The starting design is a 122-residue nanobody with no reliably modelled position on its target, a DUF5067 domain-containing protein from Eggerthia catenaformis. Every structure and every effect on binding described here is computed, and none is measured.

Target sequence: MKKILLILAILLTVGCSSKDNVKSEETYSLKEYHQIINKIQSGSVTPHKPYFQARLFYSSMNNSYRYDLIIDKPKGTYKNIKCLSYSSYKKDSYHPSLGLFDTKQYSLKSNYIDKGKSYYKGISLSGLVTKKSPLKCYFEYTDDTNQRKHFIFEVNYET

Starting nanobody: QVQLVESGGGLVQPGGSLRLSCAASGFTISDKIMGWYRQAPGKQRELVARFFKVLFIFYADSVKGRFTISGDNAKNTVYLQMNSLKPEDTAVYYCNARQSRVLDDEELQDYWGQGTQVTVSS

A model of the two together, with the target as the first chain:
Amino acid sequence: MKKILLILAILLTVGCSSKDNVKSEETYSLKEYHQIINKIQSGSVTPHKPYFQARLFYSSMNNSYRYDLIIDKPKGTYKNIKCLSYSSYKKDSYHPSLGLFDTKQYSLKSNYIDKGKSYYKGISLSGLVTKKSPLKCYFEYTDDTNQRKHFIFEVNYET
Amino acid sequence: QVQLVESGGGLVQPGGSLRLSCAASGFTISDKIMGWYRQAPGKQRELVARFFKVLFIFYADSVKGRFTISGDNAKNTVYLQMNSLKPEDTAVYYCNARQSRVLDDEELQDYWGQGTQVTVSS
Repeated sequence: MKKILLILAILLTVGCSSKDNVKSEETYSLKEYHQIINKIQSGSVTPHKPYFQARLFYSSMNNSYRYDLIIDKPKGTYKNIKCLSYSSYKKDSYHPSLGLFDTKQYSLKSNYIDKGKSYYKGISLSGLVTKKSPLKCYFEYTDDTNQRKHFIFEVNYET
Repeated sequence: QVQLVESGGGLVQPGGSLRLSCAASGFTISDKIMGWYRQAPGKQRELVARFFKVLFIFYADSVKGRFTISGDNAKNTVYLQMNSLKPEDTAVYYCNARQSRVLDDEELQDYWGQGTQVTVSS
């Protein structure tokens, strides 16, 4: 039993929602994660529509490679990003992601940085793999008309 | 200014235990991917364990079941509990904080501690 639930149950009328929020949030995030994986595995790649720069770097490790996928220089506005980098050679327990298991929001906007409003210069994903390869990336966002959009693109690594 | 300070290394007999600590300053450990690496003489530095949130813990195969990585957000410190130590665990152990998931002018780099020596010998 969490301390917060005990305090809330005694002093406030905040009921079961406080008690279950952490578990429900993790359950939702895992379900959403698997849905994204399924979309990557079954979906079409959209390589001619990245609206930003995406660069993939590999570093050698003992018996593995670390990759860093950097997304920056947005050409428009991308609010509340959900992003996942997918490799067939992953060594991590889960594919790296941003905006899925976080309480933090991430946004990118052309020529605009405001950390207080969660608008950053760029975002990055890092993972551990057994082999260098191109990656597939799922990218989901809210556009300027408040519509939720996503696409899947492929990134070749820098040499 | 980001700083990582490792402690807890030493000389131990095979089968023994050590607990390494990595005290972080200049950032909050929950904001970065924290890891332990090791480097034995003549070998490349290798990842031992990586910690980011409760769902993203990784261990190298050679240490699974013997080593445990954990964090204490209140002390801004990451730990590596090393049990059932073997001579092949002898190395300098480094704490690492990987770049944030966001890019600022100062967030495009790894940060490394100075390392702490672990020696397992009879």

Residues are numbered sequentially along each chain, without an antibody numbering scheme. Substitutions are always in the binder, whose recognition loops are CDR1, CDR2 and CDR3. Each trial modifies the template, meaning the best design so far.

Trial 1 makes V102P in CDR3, where Val102 has no contacts that can be assigned. Does this give a stronger binder, a weaker binder or no change?

Prediction: a weaker binder. The variant also lacks a dependable pose, so contacts cannot explain the result. Proline restricts the backbone and removes an amide hydrogen, which may not suit this loop.

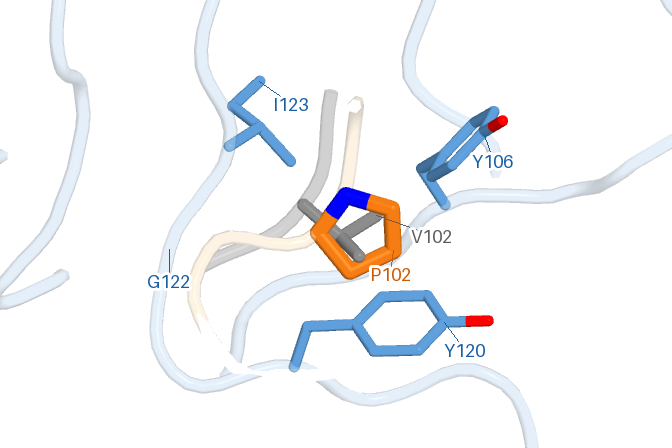
V102P near target Tyr106, Tyr120, Gly122 and Ile123, with the old side chain gray, the new one orange and target residues blue. Dashes in these pictures mark polar contacts in a single prediction; some don't hold up in repeat predictions, and the text doesn't count them.

Trial 2 makes R50H+R101Q, replacing arginines in CDR2 and CDR3 whose partners are likewise unknown. How would the affinity compare with the template's?

Prediction: higher affinity, and a defined pose emerges. Gln101 hydrogen-bonds to the backbone of target Ser97 and pairs backbone to backbone with target Ser124, while His50 grazes target Asp92 and Tyr94. Neutral glutamine may fit beside the target's strand more easily than arginine, though the substitutions are not tested apart. Both are carried forward in the new template.

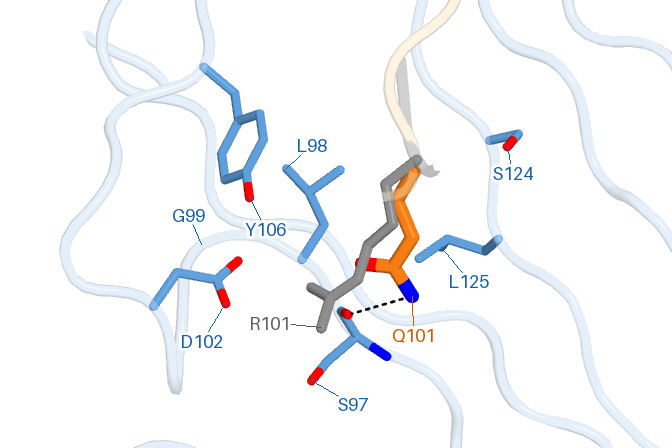
R101Q with target Ser97, Leu98, Tyr106, Ser124 and their neighbours.

Trial 3 makes F52H+K53M in CDR2, where Phe52 and Lys53 both brush target Phe101. Is the variant better, worse or tied?

Prediction: worse. The model can no longer place the binder with confidence. The original contacts are too light to explain this, and either substitution could be responsible.

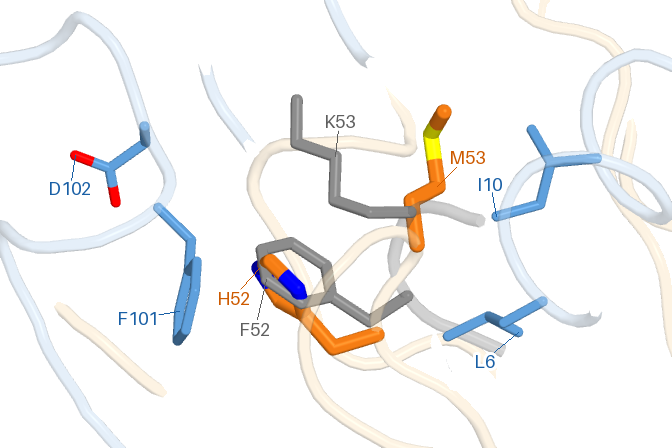
F52H+K53M near target Phe101 and Asp102.

Trial 4 makes D110Y in CDR3, where Asp110 forms a salt bridge with target Arg66. Should we expect stronger binding, weaker binding or no change?

Prediction: weaker binding, with no dependable pose. As this substitution comes alone, the loss belongs to position 110. The likely reason is that bulky, neutral tyrosine cannot replace a carboxylate as the arginine's partner.

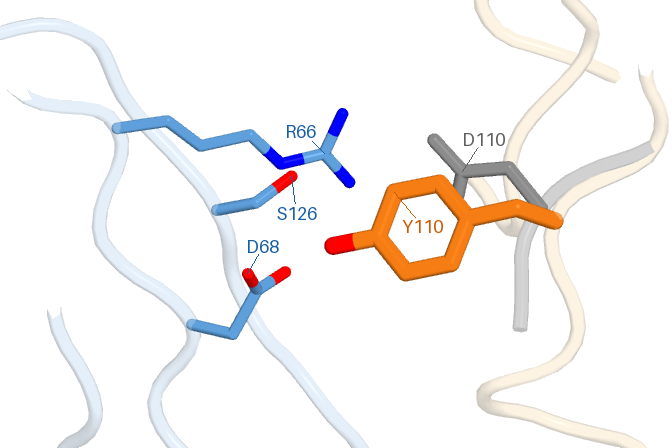
D110Y laid onto the template's pose, with target Arg66, Asp68 and Ser126.

Trial 5 makes H50R+L103S. His50 lightly touches target Asp92 and Tyr94. In CDR3, Leu103 rests against target Ile70, Gly122 and Ile123 and forms backbone hydrogen bonds with Lys121 and Gly122. What happens to affinity?

Prediction: roughly unchanged, so the template stays. In a shifted pose, Arg50 forms a salt bridge with target Asp92, and Ser103 holds on only to Gly122. Binder Arg98 also pairs with target Asp68, and binder Val54 meets target Glu26. The new charge pairs may offset the lost hydrophobic contact.

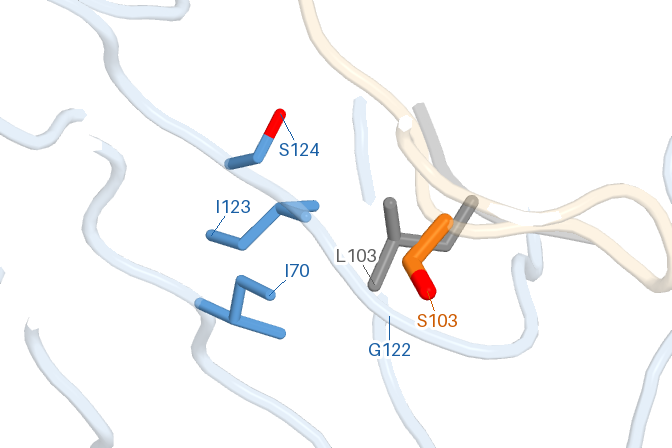
L103S with target Ile70, Gly122, Ile123 and Ser124.

Trial 6 makes H50Y+L108Y. His50 lies at the edge of target Asp92 and Tyr94, and Leu108 in CDR3 just reaches target Ile70. Would you call it better, worse or a tie?

Prediction: a tie. Tyr50 hydrogen-bonds to target Asp92, but Tyr108 finds no lasting partner. The pose moves, and binder Arg98 loses its packing against target Ser126, so small gains and losses may cancel.

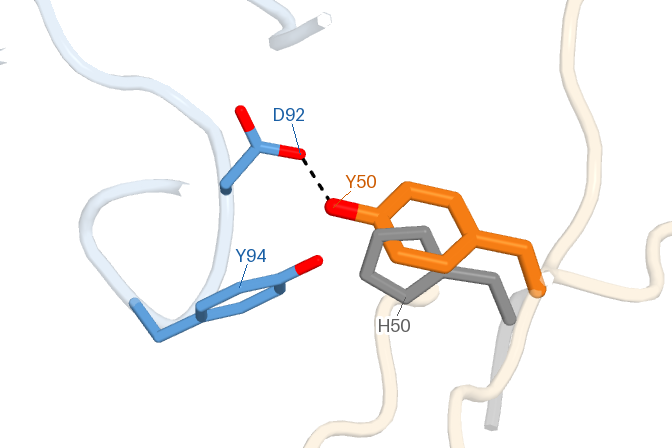
H50Y with target Asp92 and Tyr94.

Trial 7 makes I57T+F58Y in CDR2. Ile57 skims target Ser93, and Phe58 lies against target Lys91, Asp92 and Leu128. Is the result a stronger binder, a weaker one or neither?

Prediction: no change. Thr57 hydrogen-bonds to target Ser93 through its backbone, while Tyr58 keeps the contacts with Lys91 and Leu128. Retaining the aromatic ring probably preserves most of what phenylalanine offers.

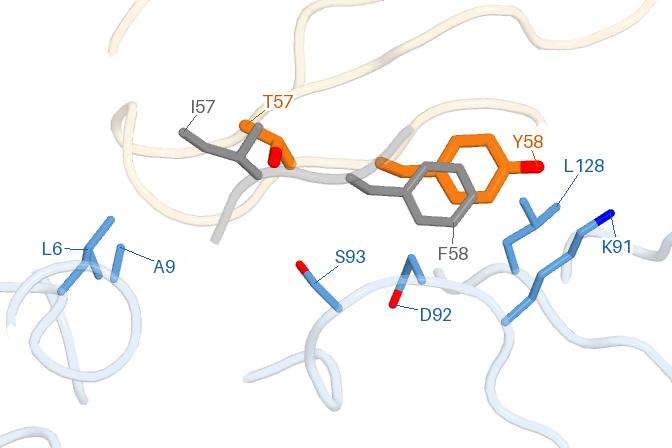
I57T+F58Y with target Lys91, Asp92, Ser93 and Leu128.

Trial 8 makes F56L+I57A. Phe56 in CDR2 nestles against target Tyr94 and Phe101, beside Ile57 and its faint contact with target Ser93. How would this version's affinity compare?

Prediction: lower affinity, and the pose becomes uncertain. Leucine is hydrophobic but lacks a flat ring to set against the target's aromatic residues. That is a plausible cause, although shortening residue 57 may contribute.

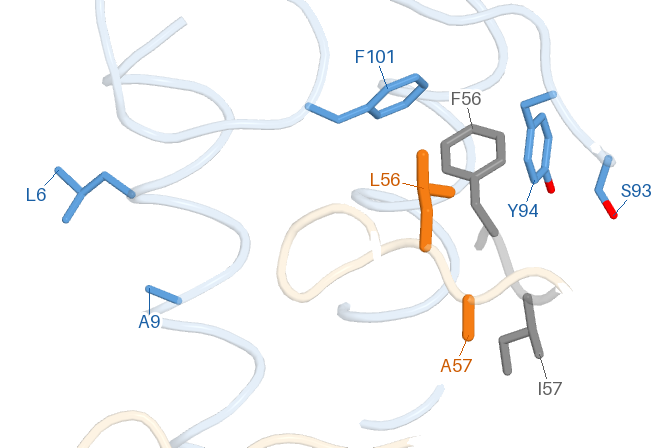
F56L+I57A with target Ser93, Tyr94 and Phe101.

Trial 9 makes L103I+L108F. Leu103 sits against target Ile70, Gly122 and Ile123, and Leu108 grazes Ile70. Better, worse or tied?

Prediction: tied. Ile103 keeps that packing and reaches target Ser124, but loses the backbone bond to Lys121. Phe108 covers target Asp68, Ile70 and Ser124, and binder Lys53 hydrogen-bonds to the backbone of target Phe101. The added contact brings no evident benefit, perhaps partly because a nonpolar ring is a poor partner for aspartate.

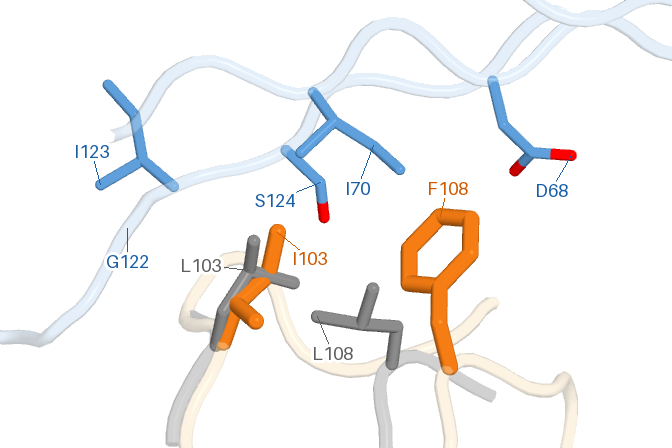
L103I+L108F with target Asp68, Ile70, Gly122, Ile123 and Ser124.

Trial 10 makes F52K+I57F, replacing residues that lightly touch target Phe101 and Ser93, respectively. Does binding strengthen, weaken or hold steady?

Prediction: no change. The binder shifts, Lys52 forms a salt bridge with target Asp102, and the backbone of Phe57 hydrogen-bonds to target Ser93. An exposed salt bridge often gains little over contact with water, which may be the case here.

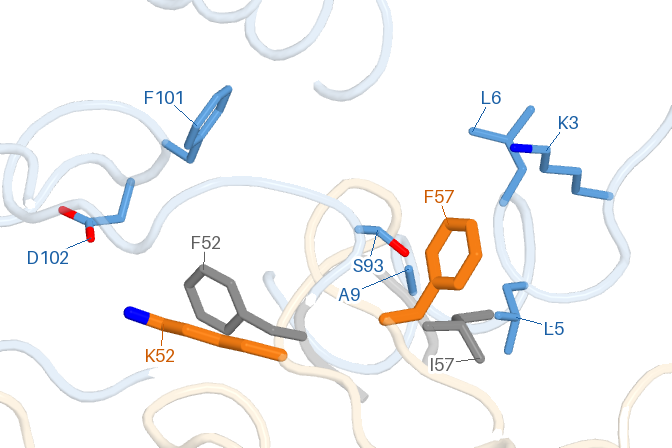
F52K+I57F with target Ser93, Phe101 and Asp102.

Trial 11 makes H50R+L108G. His50 has only glancing contact with target Asp92 and Tyr94, as Leu108 does with target Ile70. Where would the affinity stand relative to the template?

Prediction: lower, with no reliable placement of the binder. Arg50 is tolerated alongside Ser103 in trial 5, which casts suspicion on Gly108. Glycine may leave CDR3 too flexible, whereas tyrosine and phenylalanine would not, but the pairing prevents a firm assignment.

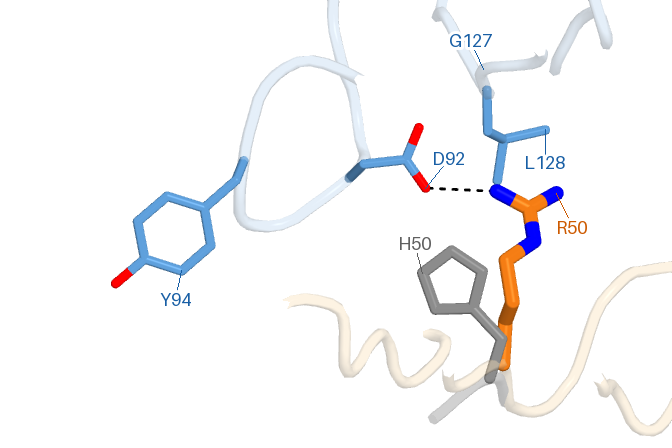
H50R with target Asp92, Tyr94, Gly127 and Leu128.

Trial 12 makes F52I+D104Y. Phe52 brushes target Phe101, and Asp104 in CDR3 lies against target Lys115 in a salt bridge. Does the variant rate as better, worse or a tie?

Prediction: a tie. Ile52 has no consistent contact, and Tyr104 stays against target Lys115 without the charge pairing. The pose shifts, and binder Arg98 no longer rests on target Ser126. This salt bridge appears dispensable, perhaps because tyrosine can lie along the lysine's hydrocarbon chain instead.

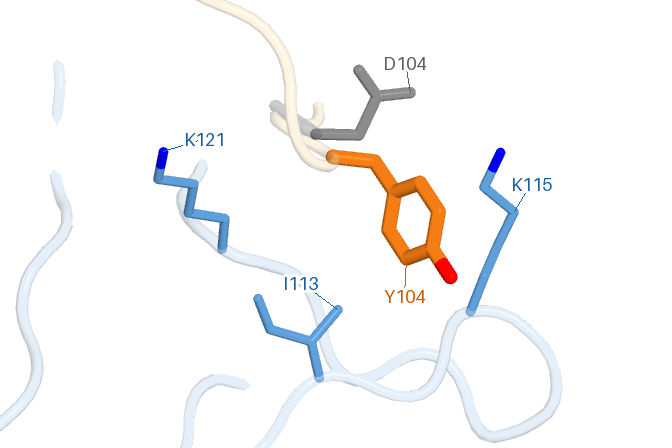
D104Y with target Ile113, Lys115 and Lys121.

Trial 13 makes V54M+L103I. Val54 in CDR2 just reaches target Glu26, while Leu103 contacts target Ile70, Gly122 and Ile123. Stronger binder, weaker binder or no change?

Prediction: no change. Met54 makes no persistent contact, and Ile103 sits as it does in trial 9. Leucine and isoleucine seem interchangeable on this patch, as their similar size and hydrophobicity suggest.

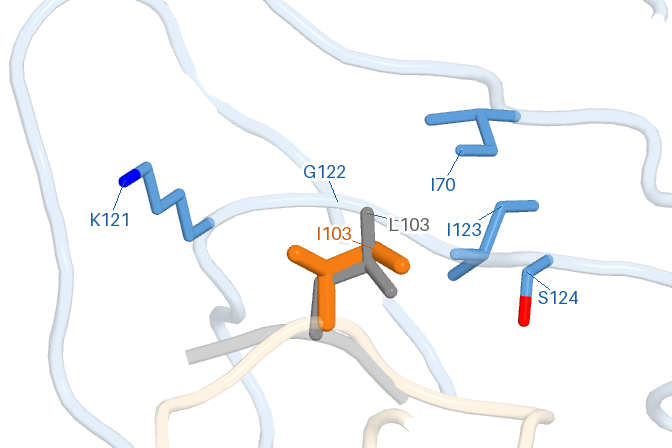
L103I with target Ile70, Lys121, Gly122, Ile123 and Ser124.

Trial 14 makes Q99R in CDR3, where Gln99 has no regular partner on the target. How would a binder differing only here compare in affinity?

Prediction: much higher affinity. Arg99 forms a salt bridge with target Asp68 and a hydrogen bond with target Ser124. Its long, charged side chain apparently reaches groups that glutamine leaves unused, outweighing the nearby positive charge of target Arg66. Binder Phe58 also gains contact with target Ser93, while binder Arg98 loses its packing against Ser126 and binder Asp104 its salt bridge with Lys115. Q99R is carried forward in the new template.

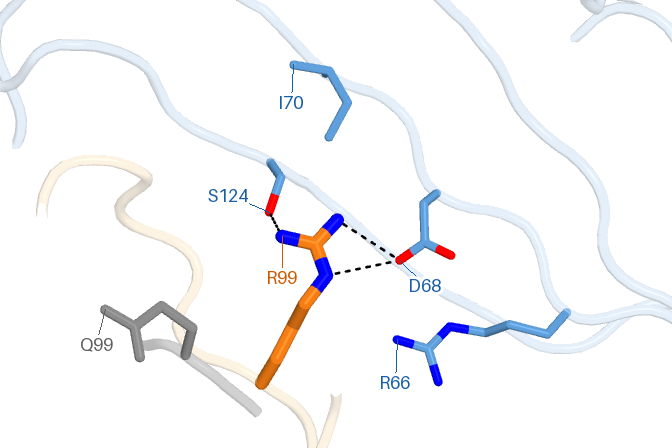
Q99R with target Arg66, Asp68, Ile70 and Ser124.

Trial 15 makes H50R+F58S. In the current template, His50 rests against target Asp92, and Phe58 against target Lys91 and Ser93. Is this better, worse or a tie?

Prediction: much worse. Arg50 forms a salt bridge with target Asp92 and hydrogen-bonds to the backbone of Ser126, Ser58 hydrogen-bonds to Asp92, and binder Asp104 regains its bridge to target Lys115. However, binder Ile33 loses target Tyr94, and binder Phe52 loses both Tyr94 and Phe101. The new polar bonds apparently cannot replace this hydrophobic packing. Removing the ring at 58 is a likely cause, though it is not isolated.

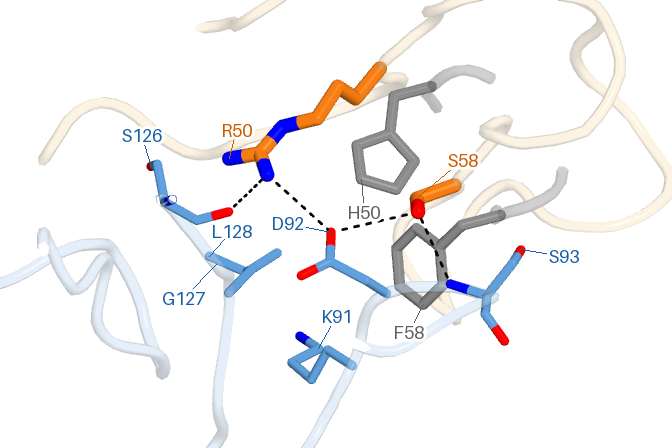
H50R+F58S with target Lys91, Asp92, Ser93 and Ser126.

Trial 16 makes F56H+D110N. Phe56 fits among target Leu30, Ser93, Tyr94 and Phe101, and Asp110 pairs with target Arg66. Will the binder be stronger, weaker or unchanged?

Prediction: much weaker, with no trustworthy pose. Histidine puts a polar ring into a largely hydrophobic site, and asparagine removes the charge facing the arginine. Either could be harmful, consistent with trials 4 and 8.

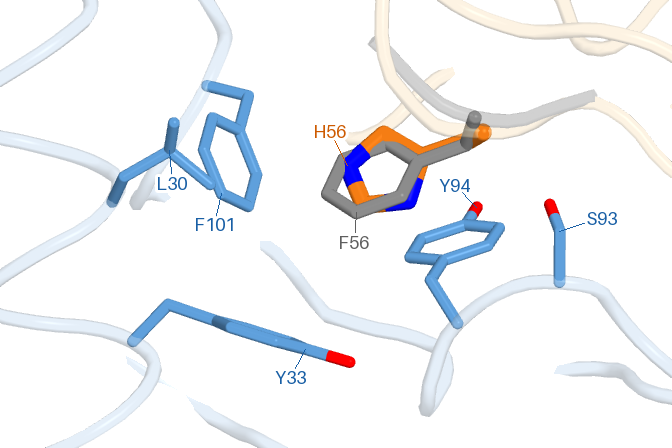
F56H laid onto the template's pose, with target Leu30, Tyr33, Ser93, Tyr94 and Phe101.

The best design overall is the template from trial 14, carrying R50H+Q99R+R101Q. It is predicted to bind far better than the start, and its interface is modelled with moderate confidence.

Final nanobody: QVQLVESGGGLVQPGGSLRLSCAASGFTISDKIMGWYRQAPGKQRELVAHFFKVLFIFYADSVKGRFTISGDNAKNTVYLQMNSLKPEDTAVYYCNARRSQVLDDEELQDYWGQGTQVTVSS

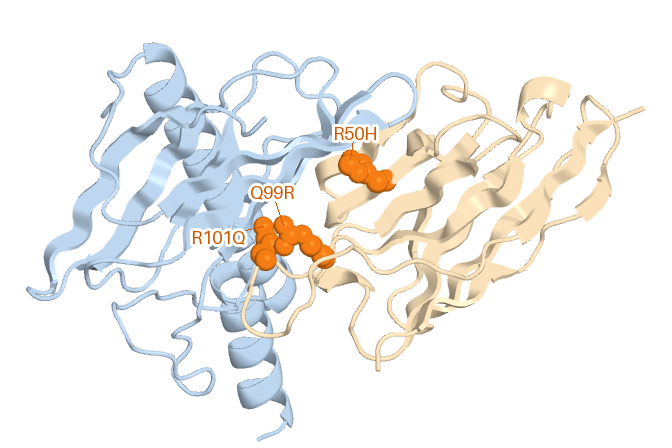
The final complex, with the target pale blue, the binder pale orange and side chains that differ from the start as orange spheres.

The predictions favor a CDR3 that follows the target's strand around Gly122 to Ser124 and matches the charges beside it. The clearest preferences are arginine at binder position 99, facing target Asp68, and aspartate at 110, facing target Arg66. Gln101, favored together with His50, supplies hydrogen bonds, and leucine or isoleucine at 103 covers target Ile70 and Ile123. Binder Arg98 adds a salt bridge to target Asp92, while Val102 lies against target Tyr106 and Tyr120.

In CDR2, the predictions favor keeping Phe56 against target Leu30, Tyr94 and Phe101, and an aromatic ring at 58 beside target Lys91, though this evidence comes from paired substitutions. Binder Ile33, Phe52 and Leu55 extend the hydrophobic patch. Framework residues around target Met61, Asn62 and Leu128 complete the interface but are untested.

The predictions argue against proline at 102 and loss of the negative charge at 110, and more tentatively against glycine at 108, F52H+K53M and smaller side chains at 56 or 58. Extra contacts at 50, 52, 57 or 108 bring no predicted gain in the combinations tried, and new polar bonds appear a poor trade for the packing around target Tyr94 and Phe101.